The binder covered a surface of the target formed by one helix, the exposed edge of a neighbouring β-strand and the loops flanking them. The target was the UPF0735 ACT domain-containing protein HMPREF1526_02192 from Bacillota, and the binder was an 87-residue minibinder.

Target sequence: MENEPKYYLVERALLPEVFQKVVRANAALKAGRVRTASEAAQSVGLSRSAYYKYKDGIRPFYEAAHDRIITFHLMLSDRPGVLSSILGLFARVGANLLTINQSIPMSGQAAVTIAARTEEMKCTVDALMQRAEALDGVLHIEVVASE

Starting binder sequence: GYLRELRRFMREQGVSESDQRRVLASVTELVDVVKLFFKILPAAKQPIAVEFPFRLEGAELTVAYVVPPSGDDDLIKLLLSLRRLPQ

In the starting design, Val33, Phe37 and Ile40 of the binder's second helix lay along the target helix between Ser84 and Arg92. The binder's first strand paired with the target strand, Ala49 and Glu51 forming backbone hydrogen bonds with target Leu98, Ile100 and Gln102. Throughout, residues cited with numbers up to 60 belong to the binder, and those from 80 upward to the target.

All structures were predicted and all effects came from comparing those predictions, so nothing was measured experimentally. Each variant was made from, and compared with, the best design at that point, termed the parent.

## Variant 1: F37Y

Predicted binding was stronger with F37Y, in the binder's second helix. Phe37 had rested against target Phe90, Ala91, Asn96 and Leu97. Tyrosine kept the Ala91 and Leu97 contacts and hydrogen-bonded to the backbone of Ala95 and Leu97, while binder Arg55 gained contact with Ile104. The added hydroxyl probably satisfied polar backbone groups beside an otherwise hydrophobic site. This variant became the parent.

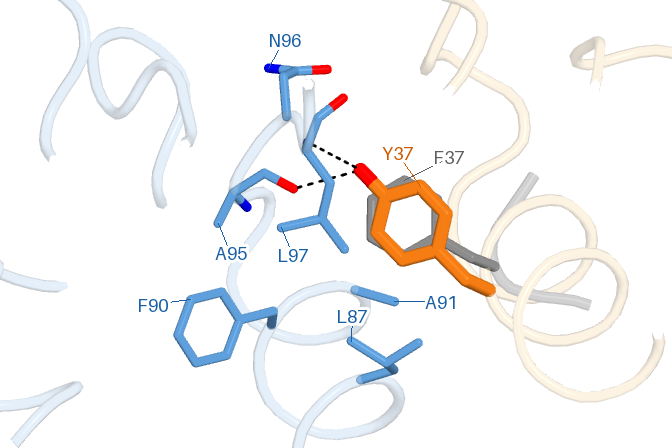
F37Y is shown with the old side chain in gray, the new one in orange and target residues, including Ala91, Ala95 and Leu97, in blue. Each close-up shows one of several predicted models, with close polar atoms joined by dashes; the description keeps to bonds found in a majority of the models.

## Variant 2: Y37E+Q46E+A49Y

Computed binding went down sharply with Y37E+Q46E+A49Y. Glu37 lost the hydrogen bond to target Ala95 and put a charge beside nonpolar Ala91 and Leu97, a plausible cause that this variant did not isolate. Neither a salt bridge from loop residue Glu46 to target Arg117 nor a contact from strand residue Tyr49 to Thr99 compensated.

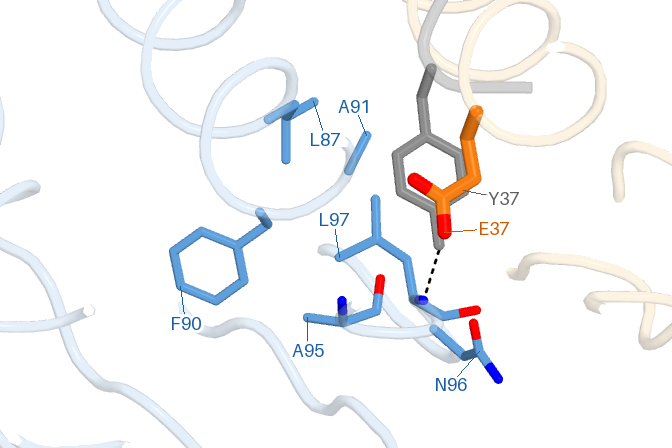
Y37E is shown among target Leu87, Ala91, Ala95 and Leu97.

## Variant 3: V33A+E51K

V33A+E51K was predicted to be advantageous. In the helix, Ala33 kept target Ser84 but gave up Leu87. Nearby, binder Glu29 reached Pro80 and hydrogen-bonded to the Gly81 backbone, and Leu30 met Leu83, suggesting that a smaller residue let this part of the helix settle closer. In the strand, Lys51 retained the backbone bonds to Ile100 and Gln102. The two effects were not separated, and both mutations were carried forward.

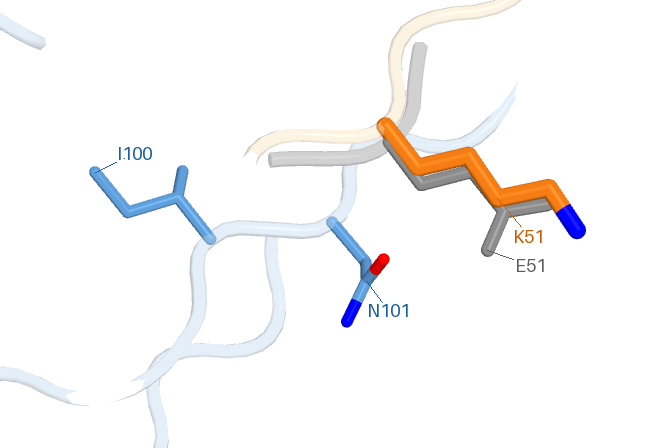
E51K is shown beside target Ile100 and Asn101.

## Variant 4: L41N+P53E

L41N+P53E left predicted binding essentially unchanged. In the loop after the helix, Asn41 still touched target Ala91 and exchanged the Gly94 contact for a hydrogen bond to the Ala95 backbone. In the strand, Glu53 formed a backbone hydrogen bond with Gln102, presumably through the amide hydrogen that proline lacks. The new bonds brought no net benefit, and the parent was kept.

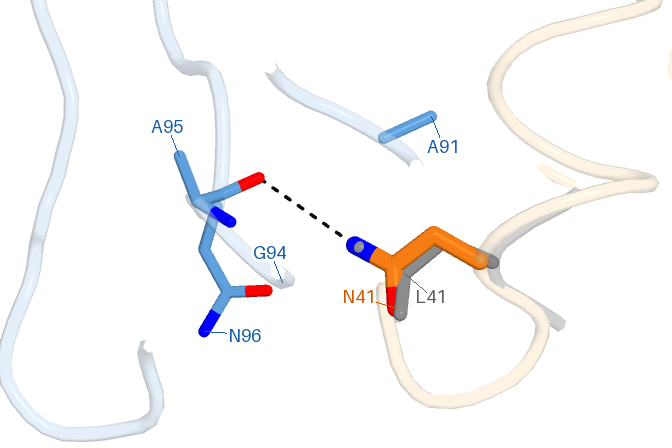
L41N is shown with target Ala91, Gly94, Ala95 and Asn96.

## Variant 5: A33F+I40M

The helix mutations A33F+I40M gave weaker predicted binding. Despite its size, Phe33 contacted only target Ser84, as alanine had, and Met40 traded Arg92 for Gly88. Binder Glu29 lost its hold on Pro80 and Gly81. This fitted the idea that bulk at position 33 held the helix away, although I40M may also have contributed.

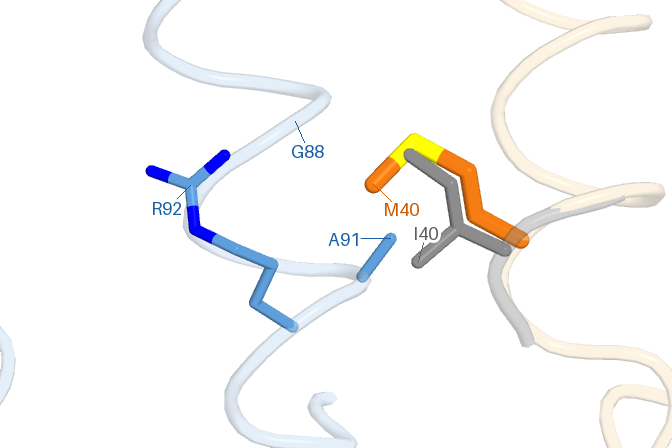
I40M is shown against target Gly88, Ala91 and Arg92.

## Variant 6: P53T

P53T, in the first strand, was predicted to be tolerated, with no clear gain. Like glutamate before it, threonine made a backbone hydrogen bond with target Gln102. It stayed against Ile104 but no longer touched Ser103. Extending the strand pairing apparently offered little over the packing of proline, which was retained.

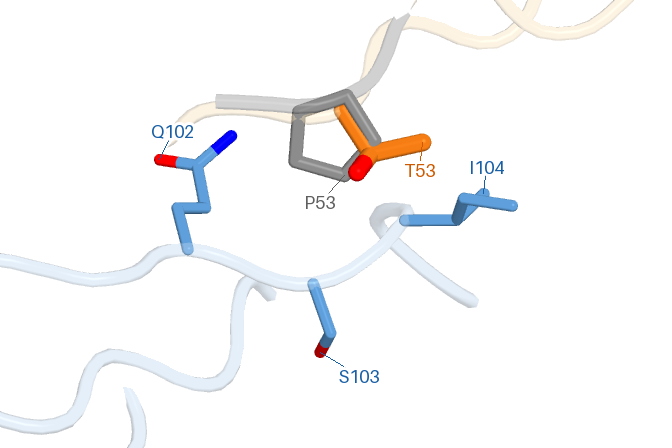
P53T is shown alongside target Gln102, Ser103 and Ile104.

## Variant 7: I40N+L41P+Q46S

With I40N+L41P+Q46S, spanning the helix and the following loop, computed binding went down. Asn40 lost target Arg92, Pro41 made no stable contact where leucine had covered Ala91 and Gly94, and Ser46 only grazed Leu98 and its neighbours. Binder Pro42 picked up Lys122, but the thinner packing at all three mutated sites probably outweighed this.

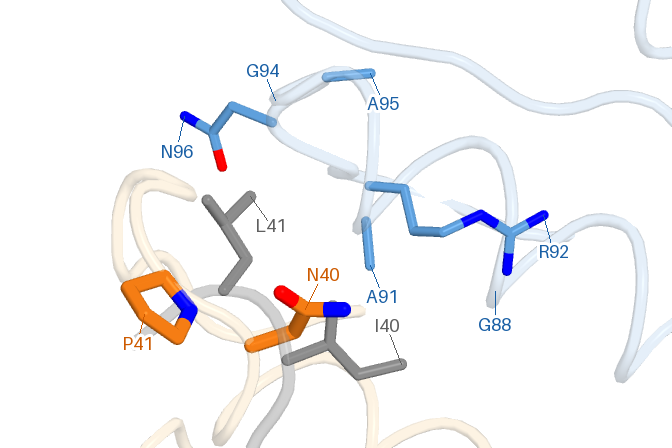
I40N and L41P are shown near target Ala91, Arg92, Gly94 and Asn96.

## Variant 8: A44L+V50M

A44L+V50M was predicted to be severely damaging. Loop residue Leu44 packed against target Asn96, which alanine had merely brushed. Strand residue Met50 kept the contact with Ile100, and binder Phe52 now reached that residue too. These added contacts did not explain the loss.

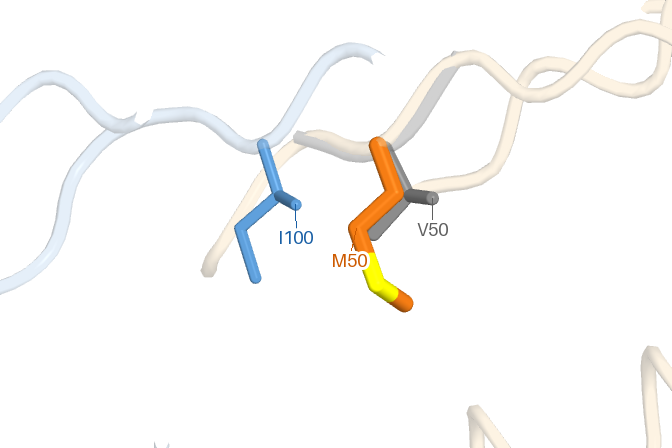
V50M is shown next to target Ile100.

## Variant 9: I40F+A49S

Predicted binding was weaker for I40F+A49S. Whereas Ile40 had lain against target Ala91 and Arg92, Phe40 scarcely reached Ala91, suggesting that the ring fitted poorly between the helices. Ser49 preserved the strand's backbone bonds to Leu98 and Ile100, so position 40 was the likelier, though unproven, cause.

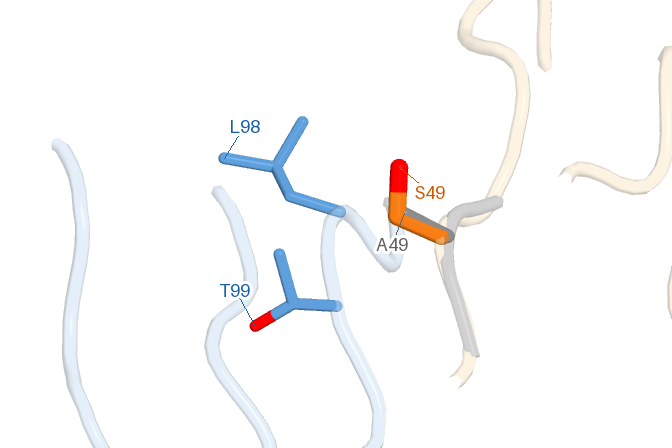
A49S is shown opposite target Leu98 and Thr99.

## Variant 10: Y37H

The single helix mutation Y37H made predicted binding much weaker. Histidine contacted target Ala91, Asn96 and Leu97 but formed neither of tyrosine's hydrogen bonds to the backbone. Elsewhere, binder Leu41 gained Asn96 and Glu29 lost Pro80. A polar ring was evidently not enough, probably because histidine lacked the reach of the tyrosine hydroxyl.

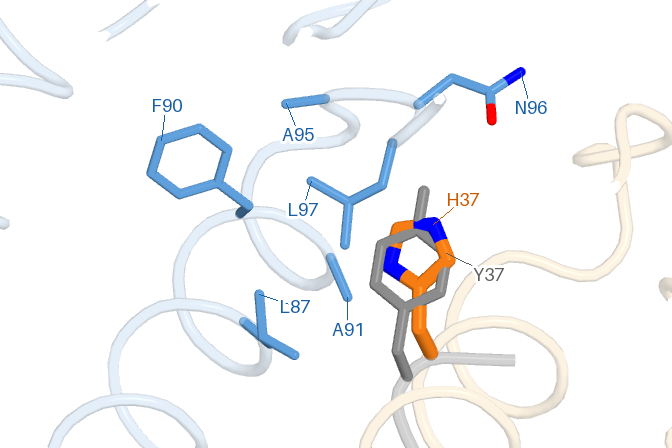
Y37H is shown with target Ala91, Ala95, Asn96 and Leu97.

## Variant 11: V50L

Computed binding held steady with V50L, which was not adopted. Leucine packed from the strand onto target Ile100, as valine had, and binder Phe52 gained contact with the same residue. Position 50 thus appeared to accept a slightly larger aliphatic side chain without profiting from it.

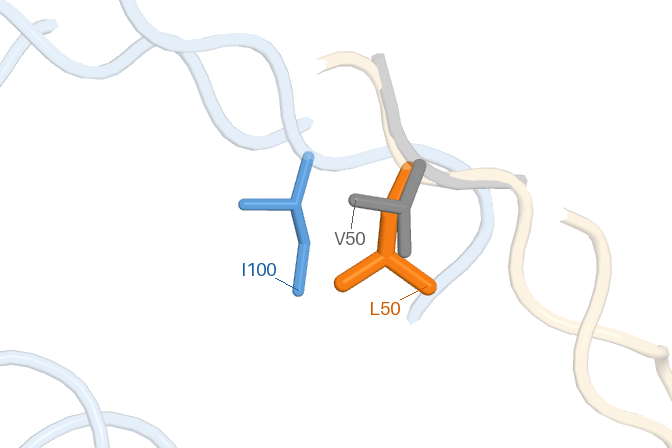
V50L is shown against target Ile100.

## Variant 12: V34I

V34I, in the second helix, was predicted to be neutral. Val34 had made only glancing contact with target Leu87 and Ile100. The longer isoleucine packed against Ile100, but binder Val50 ceased to do so. One hydrophobic contact seemed simply to replace another, and the parent stood.

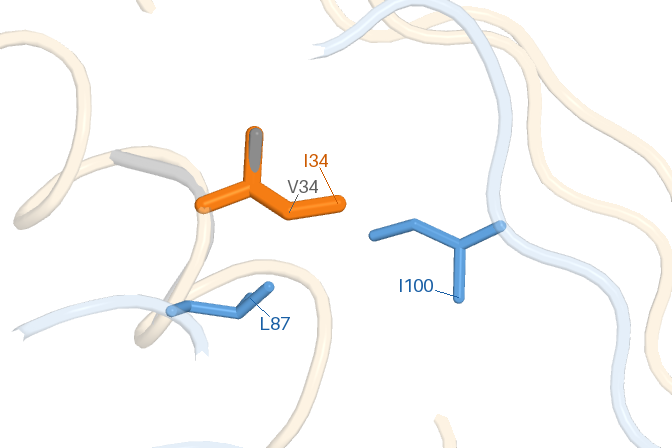
V34I is shown near target Leu87 and Ile100.

## Variant 13: Y37F+L41F+A44G

Y37F+L41F+A44G sent computed binding steeply down. Without the hydroxyl, Phe37 could not hydrogen-bond to target Ala95 and Leu97. In the loop, Phe41 exchanged Ala91 for Asn96 and Gly44 had no lasting contact, while binder Ile40 lost Arg92. The result agreed with the benefit of tyrosine in variant 1, although the loop mutations may have added to the loss.

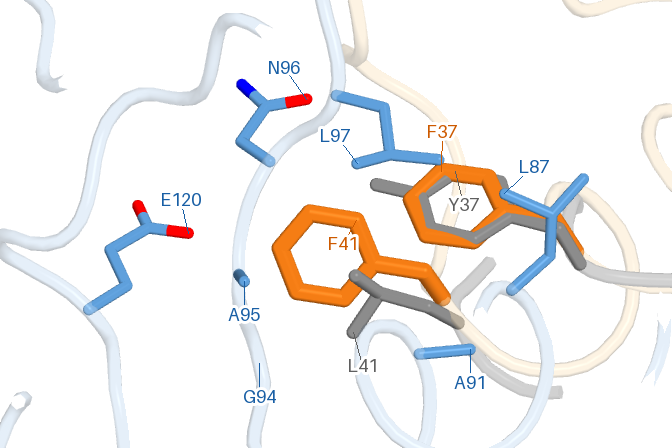
Y37F and L41F are shown with target Ala91, Gly94, Ala95, Asn96 and Leu97.

## Variant 14: L30F+I40V

The helix pair L30F+I40V was predicted to be damaging. Phe30 touched target Leu83, as leucine had, whereas the shorter Val40 kept Ala91 but fell short of Arg92. Binder Val50 also lost Ile100. As with methionine, asparagine and phenylalanine, replacing Ile40 removed the Arg92 contact, but each replacement had been accompanied by other mutations.

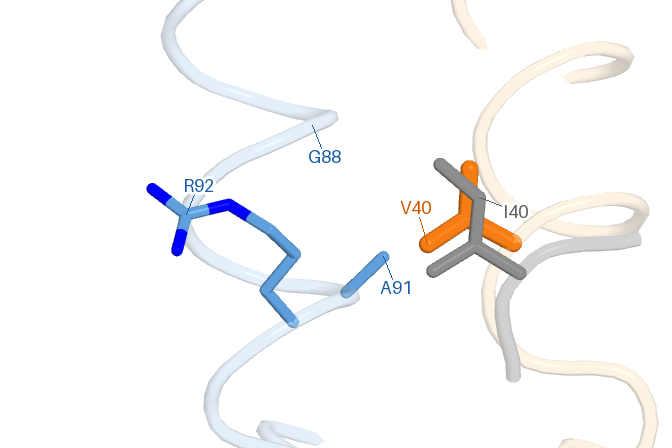
I40V is shown facing target Gly88, Ala91 and Arg92.

## Variant 15: E29T+L41V+K51S

Predicted binding was far weaker with E29T+L41V+K51S. In the helix, Thr29 lost both the contact with target Pro80 and the hydrogen bond to Gly81, and only skimmed Ser84. Loop residue Val41 lost Gly94. Ser51 kept the strand pairing but removed a positive charge. Shorter side chains may have loosened the grip at both ends of the target helix, though no single mutation could be blamed.

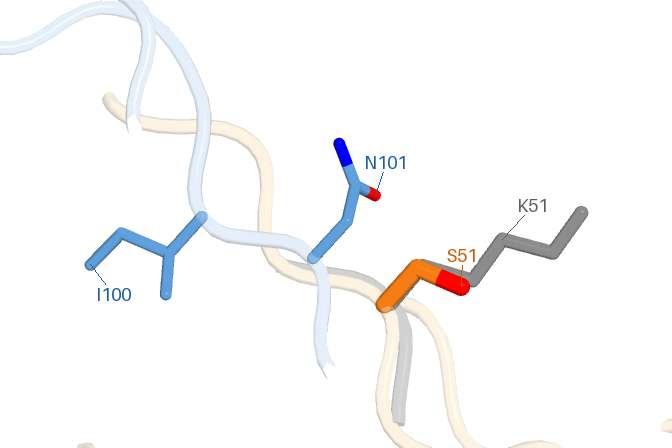
K51S is shown next to target Ile100 and Asn101.

## Variant 16: L30M+L36Y+F52Q

Computed binding went up with L30M+L36Y+F52Q. In the helix, flexible Met30 kept target Leu83 and extended to Ile100 and Gln102, while Tyr36 lay on Ser84 and Gly88, where leucine had made no stable contact. In the strand, Gln52 replaced packing against Gln102 with a hydrogen bond.

Binder Ala33 gained Leu83 and Leu87, and Tyr37 also reached Leu87, although Glu29 lost Pro80 and Val50 lost Ile100. Fuller packing between the target's helix and strand was a plausible explanation. All three mutations passed into the new parent.

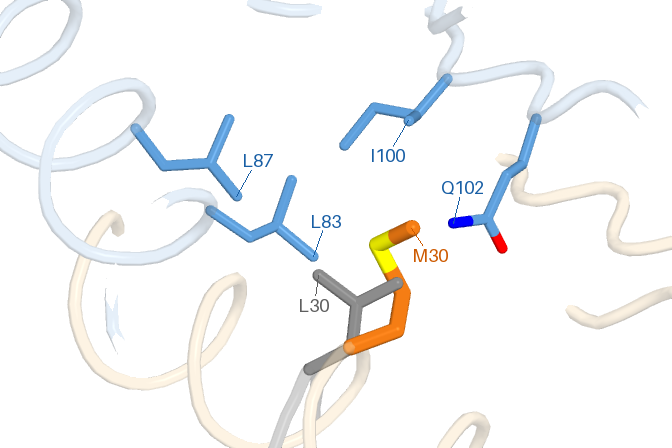
L30M is shown among target Leu83, Leu87, Ile100 and Gln102.

## Variant 17: V34I+Y36L

V34I+Y36L, both in the helix, made little difference to predicted binding and was not retained. Ile34 again met target Ile100, Leu36 gave up Ser84 and Gly88, and binder Ile40 lost a contact with Gly88. Because V34I alone had been neutral in the earlier parent, the result suggested that Tyr36 was not the main source of the gain in variant 16.

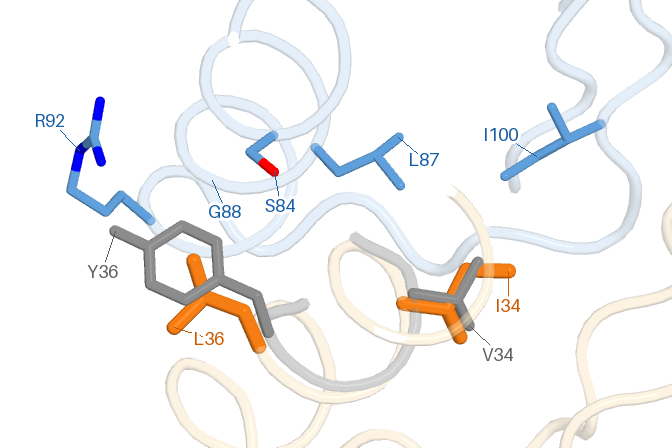
V34I and Y36L are shown with target Ser84, Leu87, Gly88 and Ile100.

## Resulting design

Variant 16 was the best overall and carried L30M+V33A+L36Y+F37Y+E51K+F52Q. Its predicted binding was far stronger than that of the starting design, and its interface was modelled with confidence.

Final binder sequence: GYLRELRRFMREQGVSESDQRRVLASVTEMVDAVKYYFKILPAAKQPIAVKQPFRLEGAELTVAYVVPPSGDDDLIKLLLSLRRLPQ

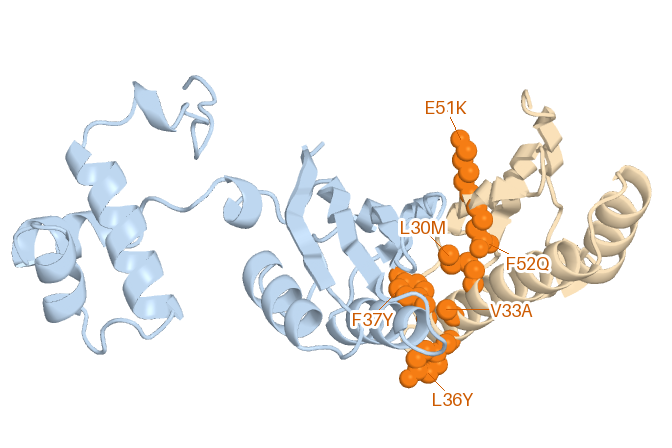
The whole final complex is shown with the target in pale blue, the binder in pale orange and the side chains that differ from the start as orange spheres.

## What the predictions favored

The predictions favored a binder that laid a helix along the target helix and paired a strand with target Leu98, Ile100 and Gln102. The best-supported side chain was binder Tyr37, whose ring covered Leu87, Ala91 and Leu97 while its hydroxyl reached the backbone of Ala95 and Leu97.

Other preferences rested on combined mutations and were less certain. On the binder helix, they were a small residue at 33, isoleucine at 40, a glutamate at 29 able to reach target Gly81, and a flexible hydrophobic residue at 30. Leucine suited loop position 41, where asparagine was also tolerated. In the strand, positions 49 and 51 bound through their backbones, and Lys51 and the hydrogen-bonding Gln52 each belonged to an advantageous variant. Positions 34, 36 and 53 allowed some variation, and position 50 accepted leucine.

The predictions argued most clearly against replacing Tyr37. They also disfavored variants with bulk at 33, a substitute for Ile40, shortened side chains at 29, 41 and 51 together, or the pair A44L+V50M. An extra contact or hydrogen bond did not by itself ensure stronger predicted binding.